Scientist: The target is FabG, a 3-oxoacyl-[acyl-carrier-protein] reductase from Gammaproteobacteria, and the binder is a nanobody, numbered sequentially along its chain.

Target: MNSINTAIIASCFSVTAQQLIKKLTATGTHIIAIGRIGDENRAKDLERKYSGKITVLLGDLTDEQQSQTLVAKAADILGHVDAYFHCSGIYTWSYWKDIDVNKVVDLFNVNFMTAFVFGREVFKLMEAQGDGCLMFVSARDTVRNIPAGFGPYMASKIALNALVESLAAEGASSNVRVNAVLPTIVDTAINREVMPDADPTTWVHPSDLADLMIDLSQPNKTYLSGALITVNNKLH

Starting nanobody: QLQLVESGGGLVQAGGSLRLSCTASGSYSLIGWFRQGPGKEREFVAYISNYKGPKYYADSVKGRFTISRDNAKNTLYLQMNSLKSEDTAVYYCAAKDVFDPTEYVWGKGTRVTVSS

Modelled complex:
């Protein structure tokens, strides 16, 4: 049974976020979905698809003032916010010696700064409520050996892990939980296209990842916070 | 959003060479070249995957064309050697945006004419 009545979902057009929206709306959750400036047409389409169950707001999640405004609007619409799902992420593969410095800045802006700047505003809202759960998506190899070429990407996700663990510690006294799932490769159309020689049956199915994220974010999971949960399927 | 600008097309004698460039204004999951010859459907030429960087080529161009990129300039190249009249086409740069990878984003194209 789903006890999440209201949720905010950041980076709402990702494959994982779309699975979350599908599953949560089907079980009665009202959603404020956050997209990027420029997503106006996709936002209108998403609101039509889930008419009456979702409102899409657009903004730059690395901008403090925009993040404050967006979270305030979300709270006004939803009332109490039970769960937050942060699905922002970009990936690149490069040796450290070869990577453009601006690409590293981009990785940290999307994979860490959106989580910090926007997530902090949701965290503050939930502190004031005295309850809530924030769920993030990191990466499995952040807690394993990092192969050559994955360094810049994994560094940005390790920064996210540090945010999750430390924010969970800060939230303990106000019953705000903070957790992350750490998948290997998520089975998406784009990942199949960029890795055409790999076996996707070993990858994490987006539907399964979304199910786990929803289950771990139920209000009755009061005993689970600060967790970095690896999700491997059959890719060890 | 992601934008792509091609250059380097032109008229070249059979057996000659040309180098095409494509500058991207954003991040992508994969980037490559397609072409459309007179009266033909658009066809794949080459791409570079953003997963470990392997390069993939159409059979018709293997050994003659080389795809490469300069990450510092966010620029993709296609070195076309041993050009044939069959290579006459409008060449399009195409990429999948990291934030919306469902459809290719296309450049306007650059014309390559190979004369015999």
């Amino acid at each position: 049974m789903n006890s999440i009545n209201t949720a905010i979902i950041a980076s709402c057009f990702s494959v994982t976020a779309q699975q979350l929206i599908k599953k949560l709306t089907a079980t009665g959750t009202h959603i404020i979905a956050i997209g990027r400036i420029g997503d106006e047409n996709r936002a209108k389409d998403l609101e039509r698809k889930y008419s009456g169950k979702i409102t899409v707001l657009l903004g730059d999640l690395t901008d403090e003032q925009q993040s404050q405004t967006l979270v305030a609007k979300a709270a006004d619409i939803l009332g109490h916010v039970d769960a937050y799902f942060h699905c922002s992420g970009i990936y690149t593969w490069s040796y450290w010696k070869d990577i453009d410095v601006n690409k590293v800045v981009d990785l940290f802006n999307v994979n860490f700064m959106t989580a910090f700047v926007f997530g902090r505003e949701v965290f503050k809202l939930m502190e004031a409520q005295g309850d809530g759960c924030l769920m993030f998506v990191s990466a499995r190899d952040t807690v394993r050996n990092i192969p050559a070429g994955f360094g810049p990407y994994m560094a940005s996700k390790i920064a996210l892990n540090a945010l999750v663990e430390s924010l969970a510690a800060e939230g303990a006294s106000s019953n705000v939980r903070v957790n992350a799932v750490l998948p290997t490769i998520v089975d998406t159309a784009i990942n199949r296209e960029v890795m055409p020689d790999a076996d996707p049956t070993t990858w994490v199915h987006p539907s399964d990842l979304a199910d786990l994220m929803i289950d771990l974010s139920q209000p009755n999971k009061t005993y689970l916070s600060g967790a970095l949960i690896t999700v491997n399927n059959k890719l060890h | 959003q992601l934008q792509l600008v091609e250059s380097g097309g032109g008229l070249v004698q059979a057996g000659g060479s040309l180098r095409l460039s494509c500058t991207a204004s954003g991040s992508y999951s994969l980037i490559g070249w397609f072409r459309q010859g007179p009266g033909k459907e658009r066809e794949f030429v080459a791409y570079i995957s953003n997963y470990k960087g392997p390069k993939y080529y159409a059979d018709s161009v293997k050994g003659r064309f080389t795809i490469s990129r300069d990450n510092a300039k966010n620029t993709l190249y296609l070195q076309m050697n041993s050009l044939k009249s069959e290579d006459t086409a409008v060449y399009y740069c195409a990429a999948k945006d990291v934030f919306d990878p469902t459809e290719y984003v296309w450049g306007k194209g650059t014309r390559v004419t190979v004369s015999s």

What is the site like?

Colleague: It spans helices and loops, mixing hydrophobic and charged side chains. The structures and the direction of each binding change are computed, with no measurement to confirm them. Each variant is compared with the baseline, the best design so far.

Scientist: What does mutating the nanobody's serine 49 to aspartate do?

Colleague: The predicted effect is strongly negative. Ser49 rests against target Val194 and hydrogen-bonds to its backbone. The variant has no reliable pose, but aspartate may fail because it is charged and cannot donate a hydrogen bond.

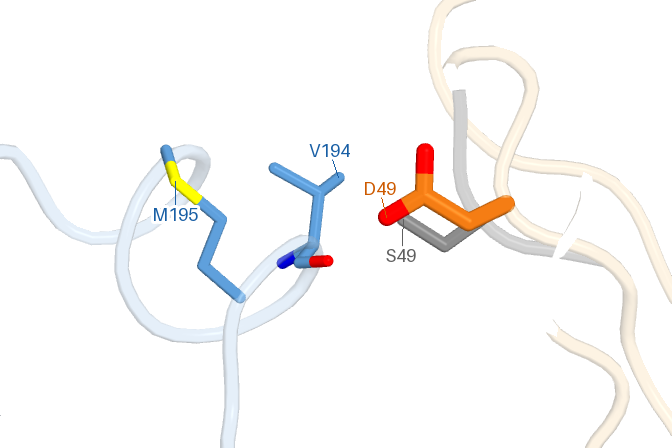
Serine 49 to aspartate, overlaid on the earlier pose, with the old side chain gray, the new one orange, and target Val194 and Met195 blue. Throughout, dashed lines are the polar contacts of just the one model drawn; some don't hold up in repeat predictions, and the text doesn't count them.

Scientist: And leucine 30 to histidine?

Colleague: The prediction is strongly negative. Leu30 lies against target Glu193 and Val194, where a polar ring may fit poorly, though the variant's placement is uncertain.

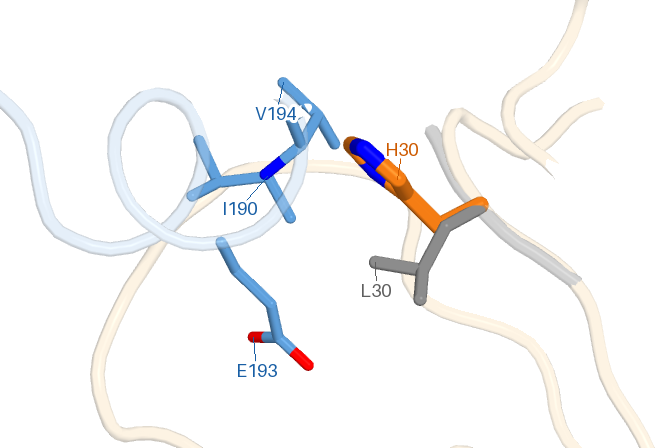
Leucine 30 to histidine, overlaid on the earlier pose beside target Ile190, Glu193 and Val194.

Scientist: What about asparagine 50 to aspartate?

Colleague: It has a large negative predicted effect. Asn50 only grazes target Tyr91, Thr92 and Trp93, and the variant lacks a dependable pose, so the contacts don't explain it.

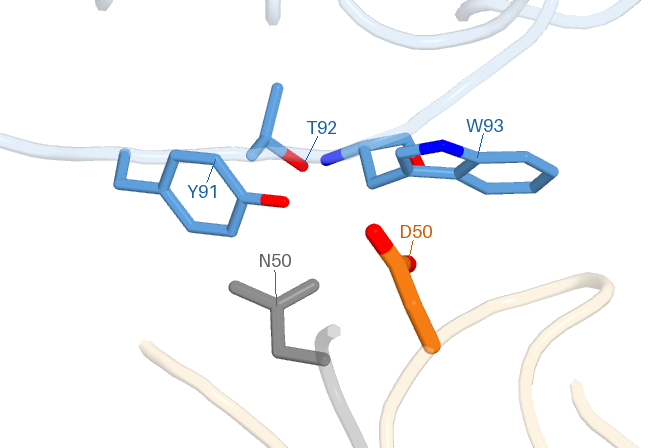
Asparagine 50 to aspartate, overlaid on the earlier pose near target Tyr91, Thr92 and Trp93.

Scientist: How does serine 29 to leucine fare?

Colleague: The predicted effect is strongly positive, and this becomes the baseline. Serine touches only target Ile190, while leucine also reaches Tyr91, probably burying more hydrophobic surface. Elsewhere, nanobody Tyr51 trades target Tyr91 for Trp93, nanobody Phe99 trades Arg36 for Asp106, and nanobody Lys52 leaves Phe150.

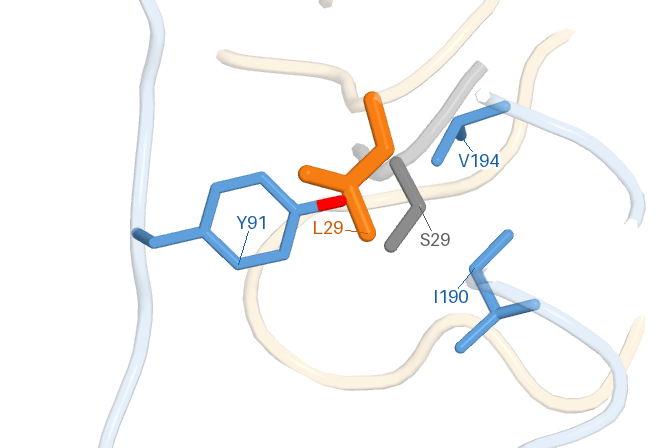
Serine 29 to leucine, with target Tyr91, Ile190 and Val194.

Scientist: With Leu29 in place, what about tyrosine 51 to alanine?

Colleague: That is strongly negative in the prediction. Tyr51 contacts target Trp93, Phe150 and Met195. Alanine keeps Met195 and touches Val194 but loses both aromatic partners, suggesting that the large ring matters. Nanobody Ser27 and Phe99 also lose contact with target Lys103 and Asp106, respectively.

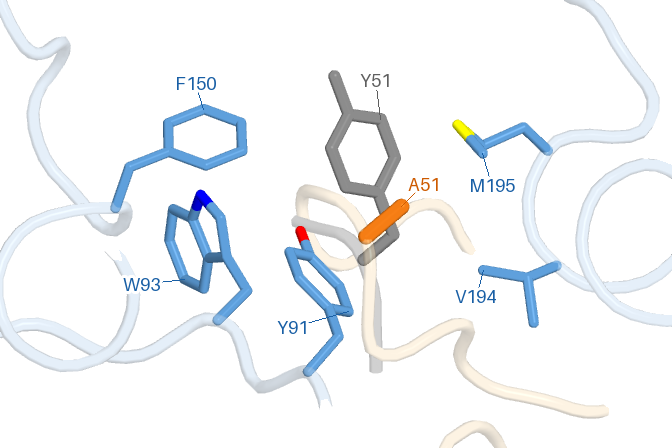
Tyrosine 51 to alanine, with target Trp93, Phe150, Val194 and Met195.

Scientist: What happens with serine 49 to proline?

Colleague: A large negative effect is predicted. Proline still touches target Val194 but cannot donate a hydrogen bond to its backbone. Together with the aspartate variant, this suggests that serine's hydroxyl is important.

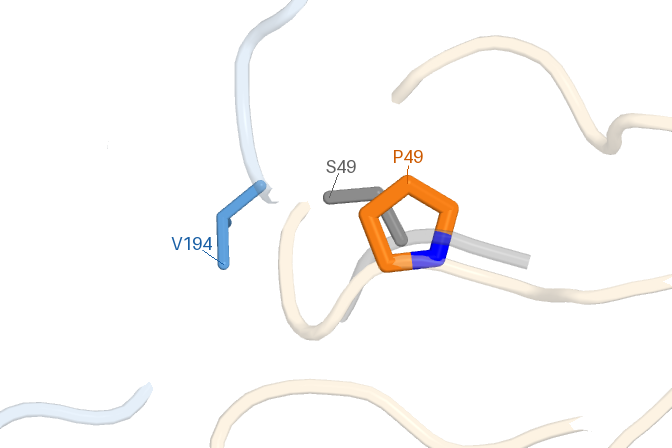
Serine 49 to proline, beside target Val194.

Scientist: And tyrosine 51 to aspartate?

Colleague: Its predicted effect is strongly negative. No trustworthy pose emerges, but a short, charged side chain seems a poor match for the hydrophobic patch of target Trp93, Phe150 and Met195.

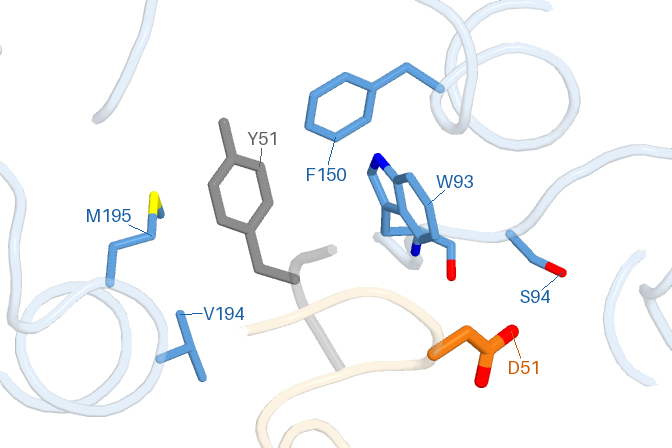
Tyrosine 51 to aspartate, overlaid on the earlier pose near target Trp93, Phe150 and Met195.

Scientist: How about leucine 29 to phenylalanine?

Colleague: The predicted effect is negative. Both side chains touch target Tyr91 and Ile190. New hydrogen bonds join nanobody Ser27, Asn50 and Asn74 to target Asp106, Trp93 and Lys103, respectively. However, nanobody Ser27, Tyr51 and Phe99 lose their packing against target Lys103, Trp93 and Ile90. The bulkier ring may shift the interface at a cost those bonds don't repay.

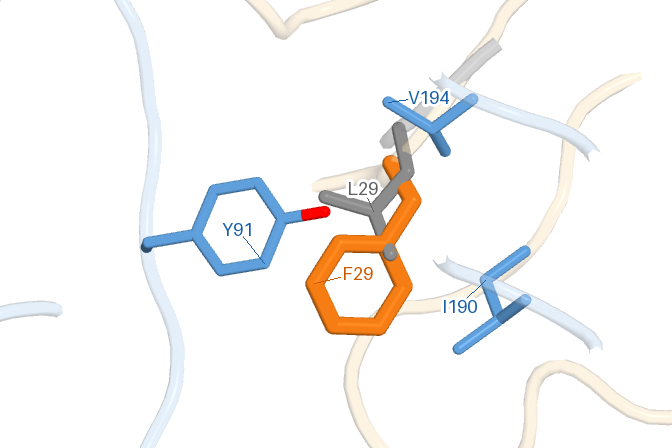
Leucine 29 to phenylalanine, with target Tyr91, Ile190 and Val194.

Scientist: What does phenylalanine 99 to tryptophan do?

Colleague: It comes out negative in the prediction. Phe99 sits against target Ile90, Asp106 and Val110. Tryptophan keeps only Val110 and adds Arg36, so the larger ring perhaps cannot settle in the same place.

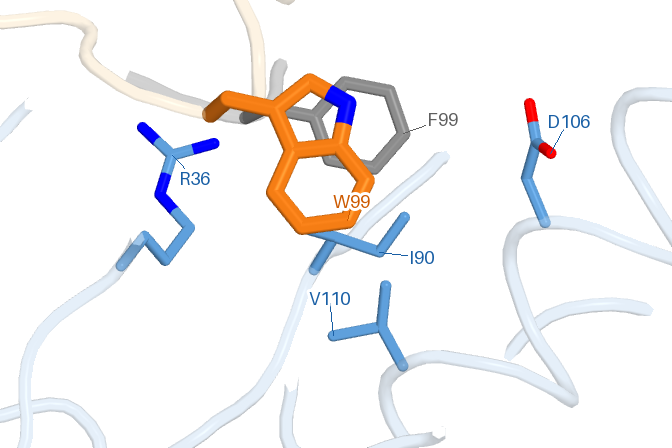
Phenylalanine 99 to tryptophan, with target Arg36, Ile90, Asp106 and Val110.

Scientist: And leucine 30 to histidine, now alongside Leu29?

Colleague: The predicted effect is again strongly negative. The variant cannot be placed reliably, and histidine still seems a poor substitute for leucine against target Glu193 and Val194.

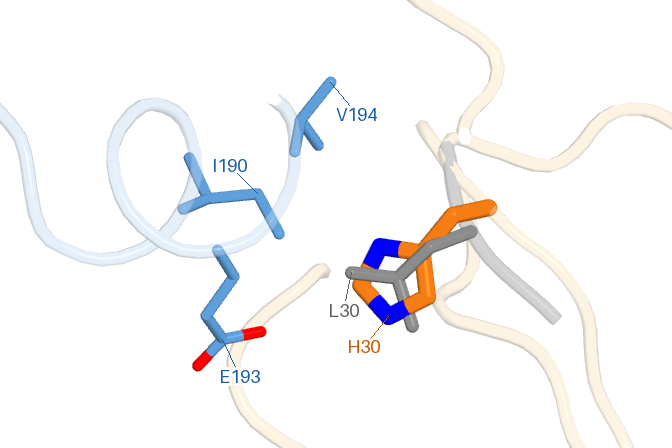
Leucine 30 to histidine, with target Ile190, Glu193 and Val194.

Scientist: What about leucine 30 to valine?

Colleague: Here the predicted effect is positive, and Val30 joins Leu29 in the baseline. Valine keeps the contacts with target Glu193 and Val194, while nanobody Tyr104 regains the hydrogen bond to Glu193 it has in the starting design. A smaller side chain that stays nonpolar may leave room for that bond.

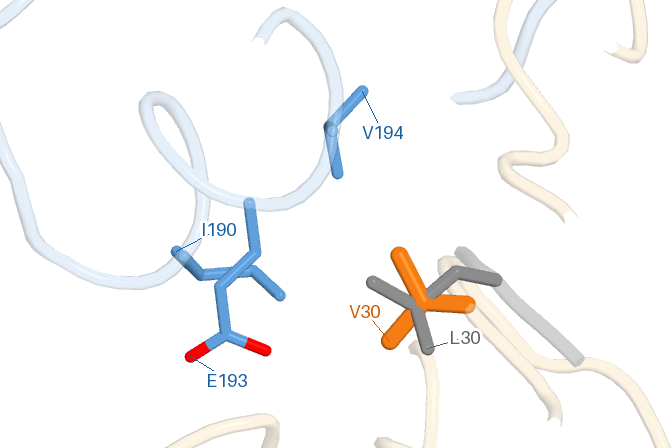
Leucine 30 to valine, with target Ile190, Glu193 and Val194.

Scientist: How does lysine 96 to asparagine compare?

Colleague: The prediction shows a large negative effect. Lys96 leans on target Ile190 and forms a salt bridge with Glu193. The variant's pose is uncertain, but short, neutral asparagine cannot pair charges, which probably accounts for the loss.

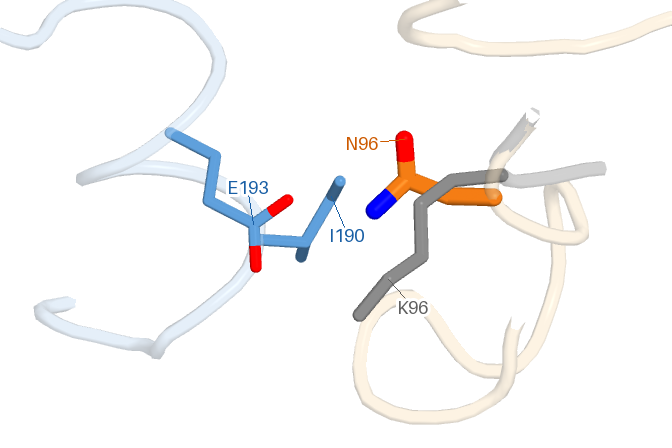
Lysine 96 to asparagine, overlaid on the earlier pose beside target Ile190 and Glu193.

Scientist: And proline 101 to phenylalanine?

Colleague: A strongly negative effect is predicted. Either residue touches target Ile190, and nanobody Lys96 gains packing against Glu193. But nanobody Asp100 loses its salt bridge to target Arg42, even as it escapes the like charge of target Asp39. Proline may hold the loop in a shape that supports that bridge.

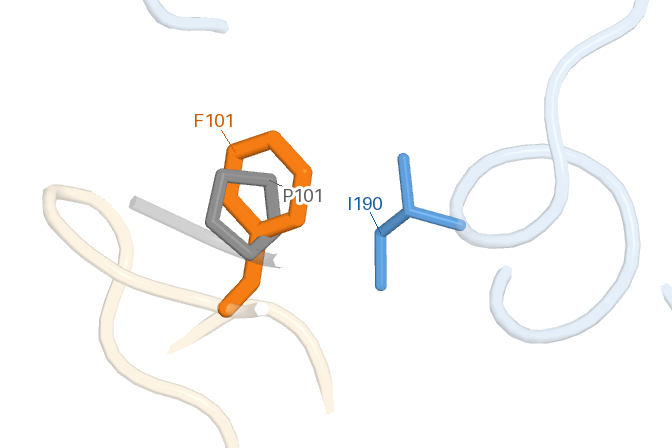
Proline 101 to phenylalanine, beside target Ile190.

Scientist: What about lysine 52 to glycine?

Colleague: The predicted effect is strongly negative. Lys52 lies against target Trp93. Glycine removes that side chain and may loosen the loop, though there is no reliable pose to show it.

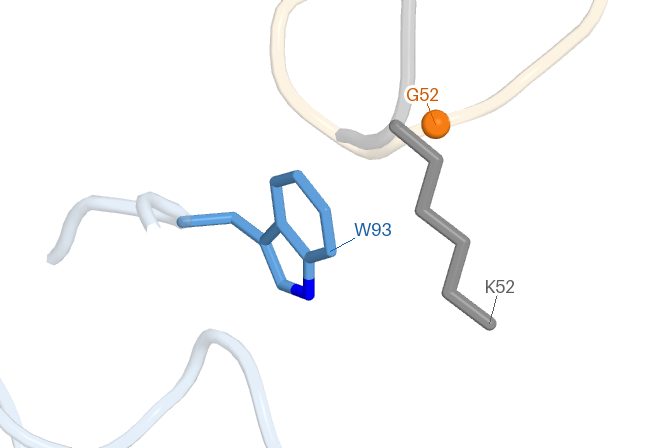
Lysine 52 to glycine, overlaid on the earlier pose beside target Trp93.

Scientist: Which design ranks highest overall?

Colleague: The one combining serine 29 to leucine with leucine 30 to valine. Against the start, the predicted effect is strongly positive, and the interface is modelled with confidence.

Its sequence: QLQLVESGGGLVQAGGSLRLSCTASGSYLVIGWFRQGPGKEREFVAYISNYKGPKYYADSVKGRFTISRDNAKNTLYLQMNSLKSEDTAVYYCAAKDVFDPTEYVWGKGTRVTVSS

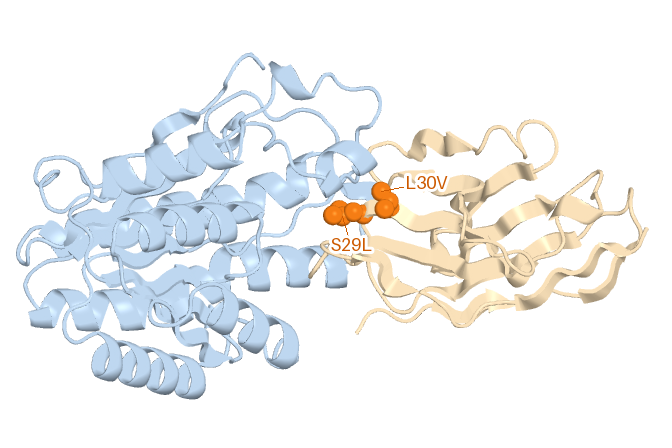
The whole complex, with the target pale blue, the nanobody pale orange, and its Leu29 and Val30 side chains as orange spheres.

Scientist: So what does this target want from a binder?

Colleague: The predictions favor nonpolar side chains of suitable size: leucine at nanobody position 29 against target Tyr91 and Ile190, and valine at 30 against Glu193 and Val194. They favor tyrosine at 51 for the target's Trp93, Phe150 and Met195 patch, and phenylalanine at 99 for its Ile90 and Val110.

They also favor keeping the nanobody's Ser49 as a small hydrogen-bond donor, Lys96 as a partner for target Glu193, Lys52 against target Trp93, and Asn50 and Pro101 as they are. They weigh against aspartate at 49, 50 or 51, proline at 49, histidine at 30, larger rings at 29, 99 or 101, and shortening the side chains at 51, 52 or 96.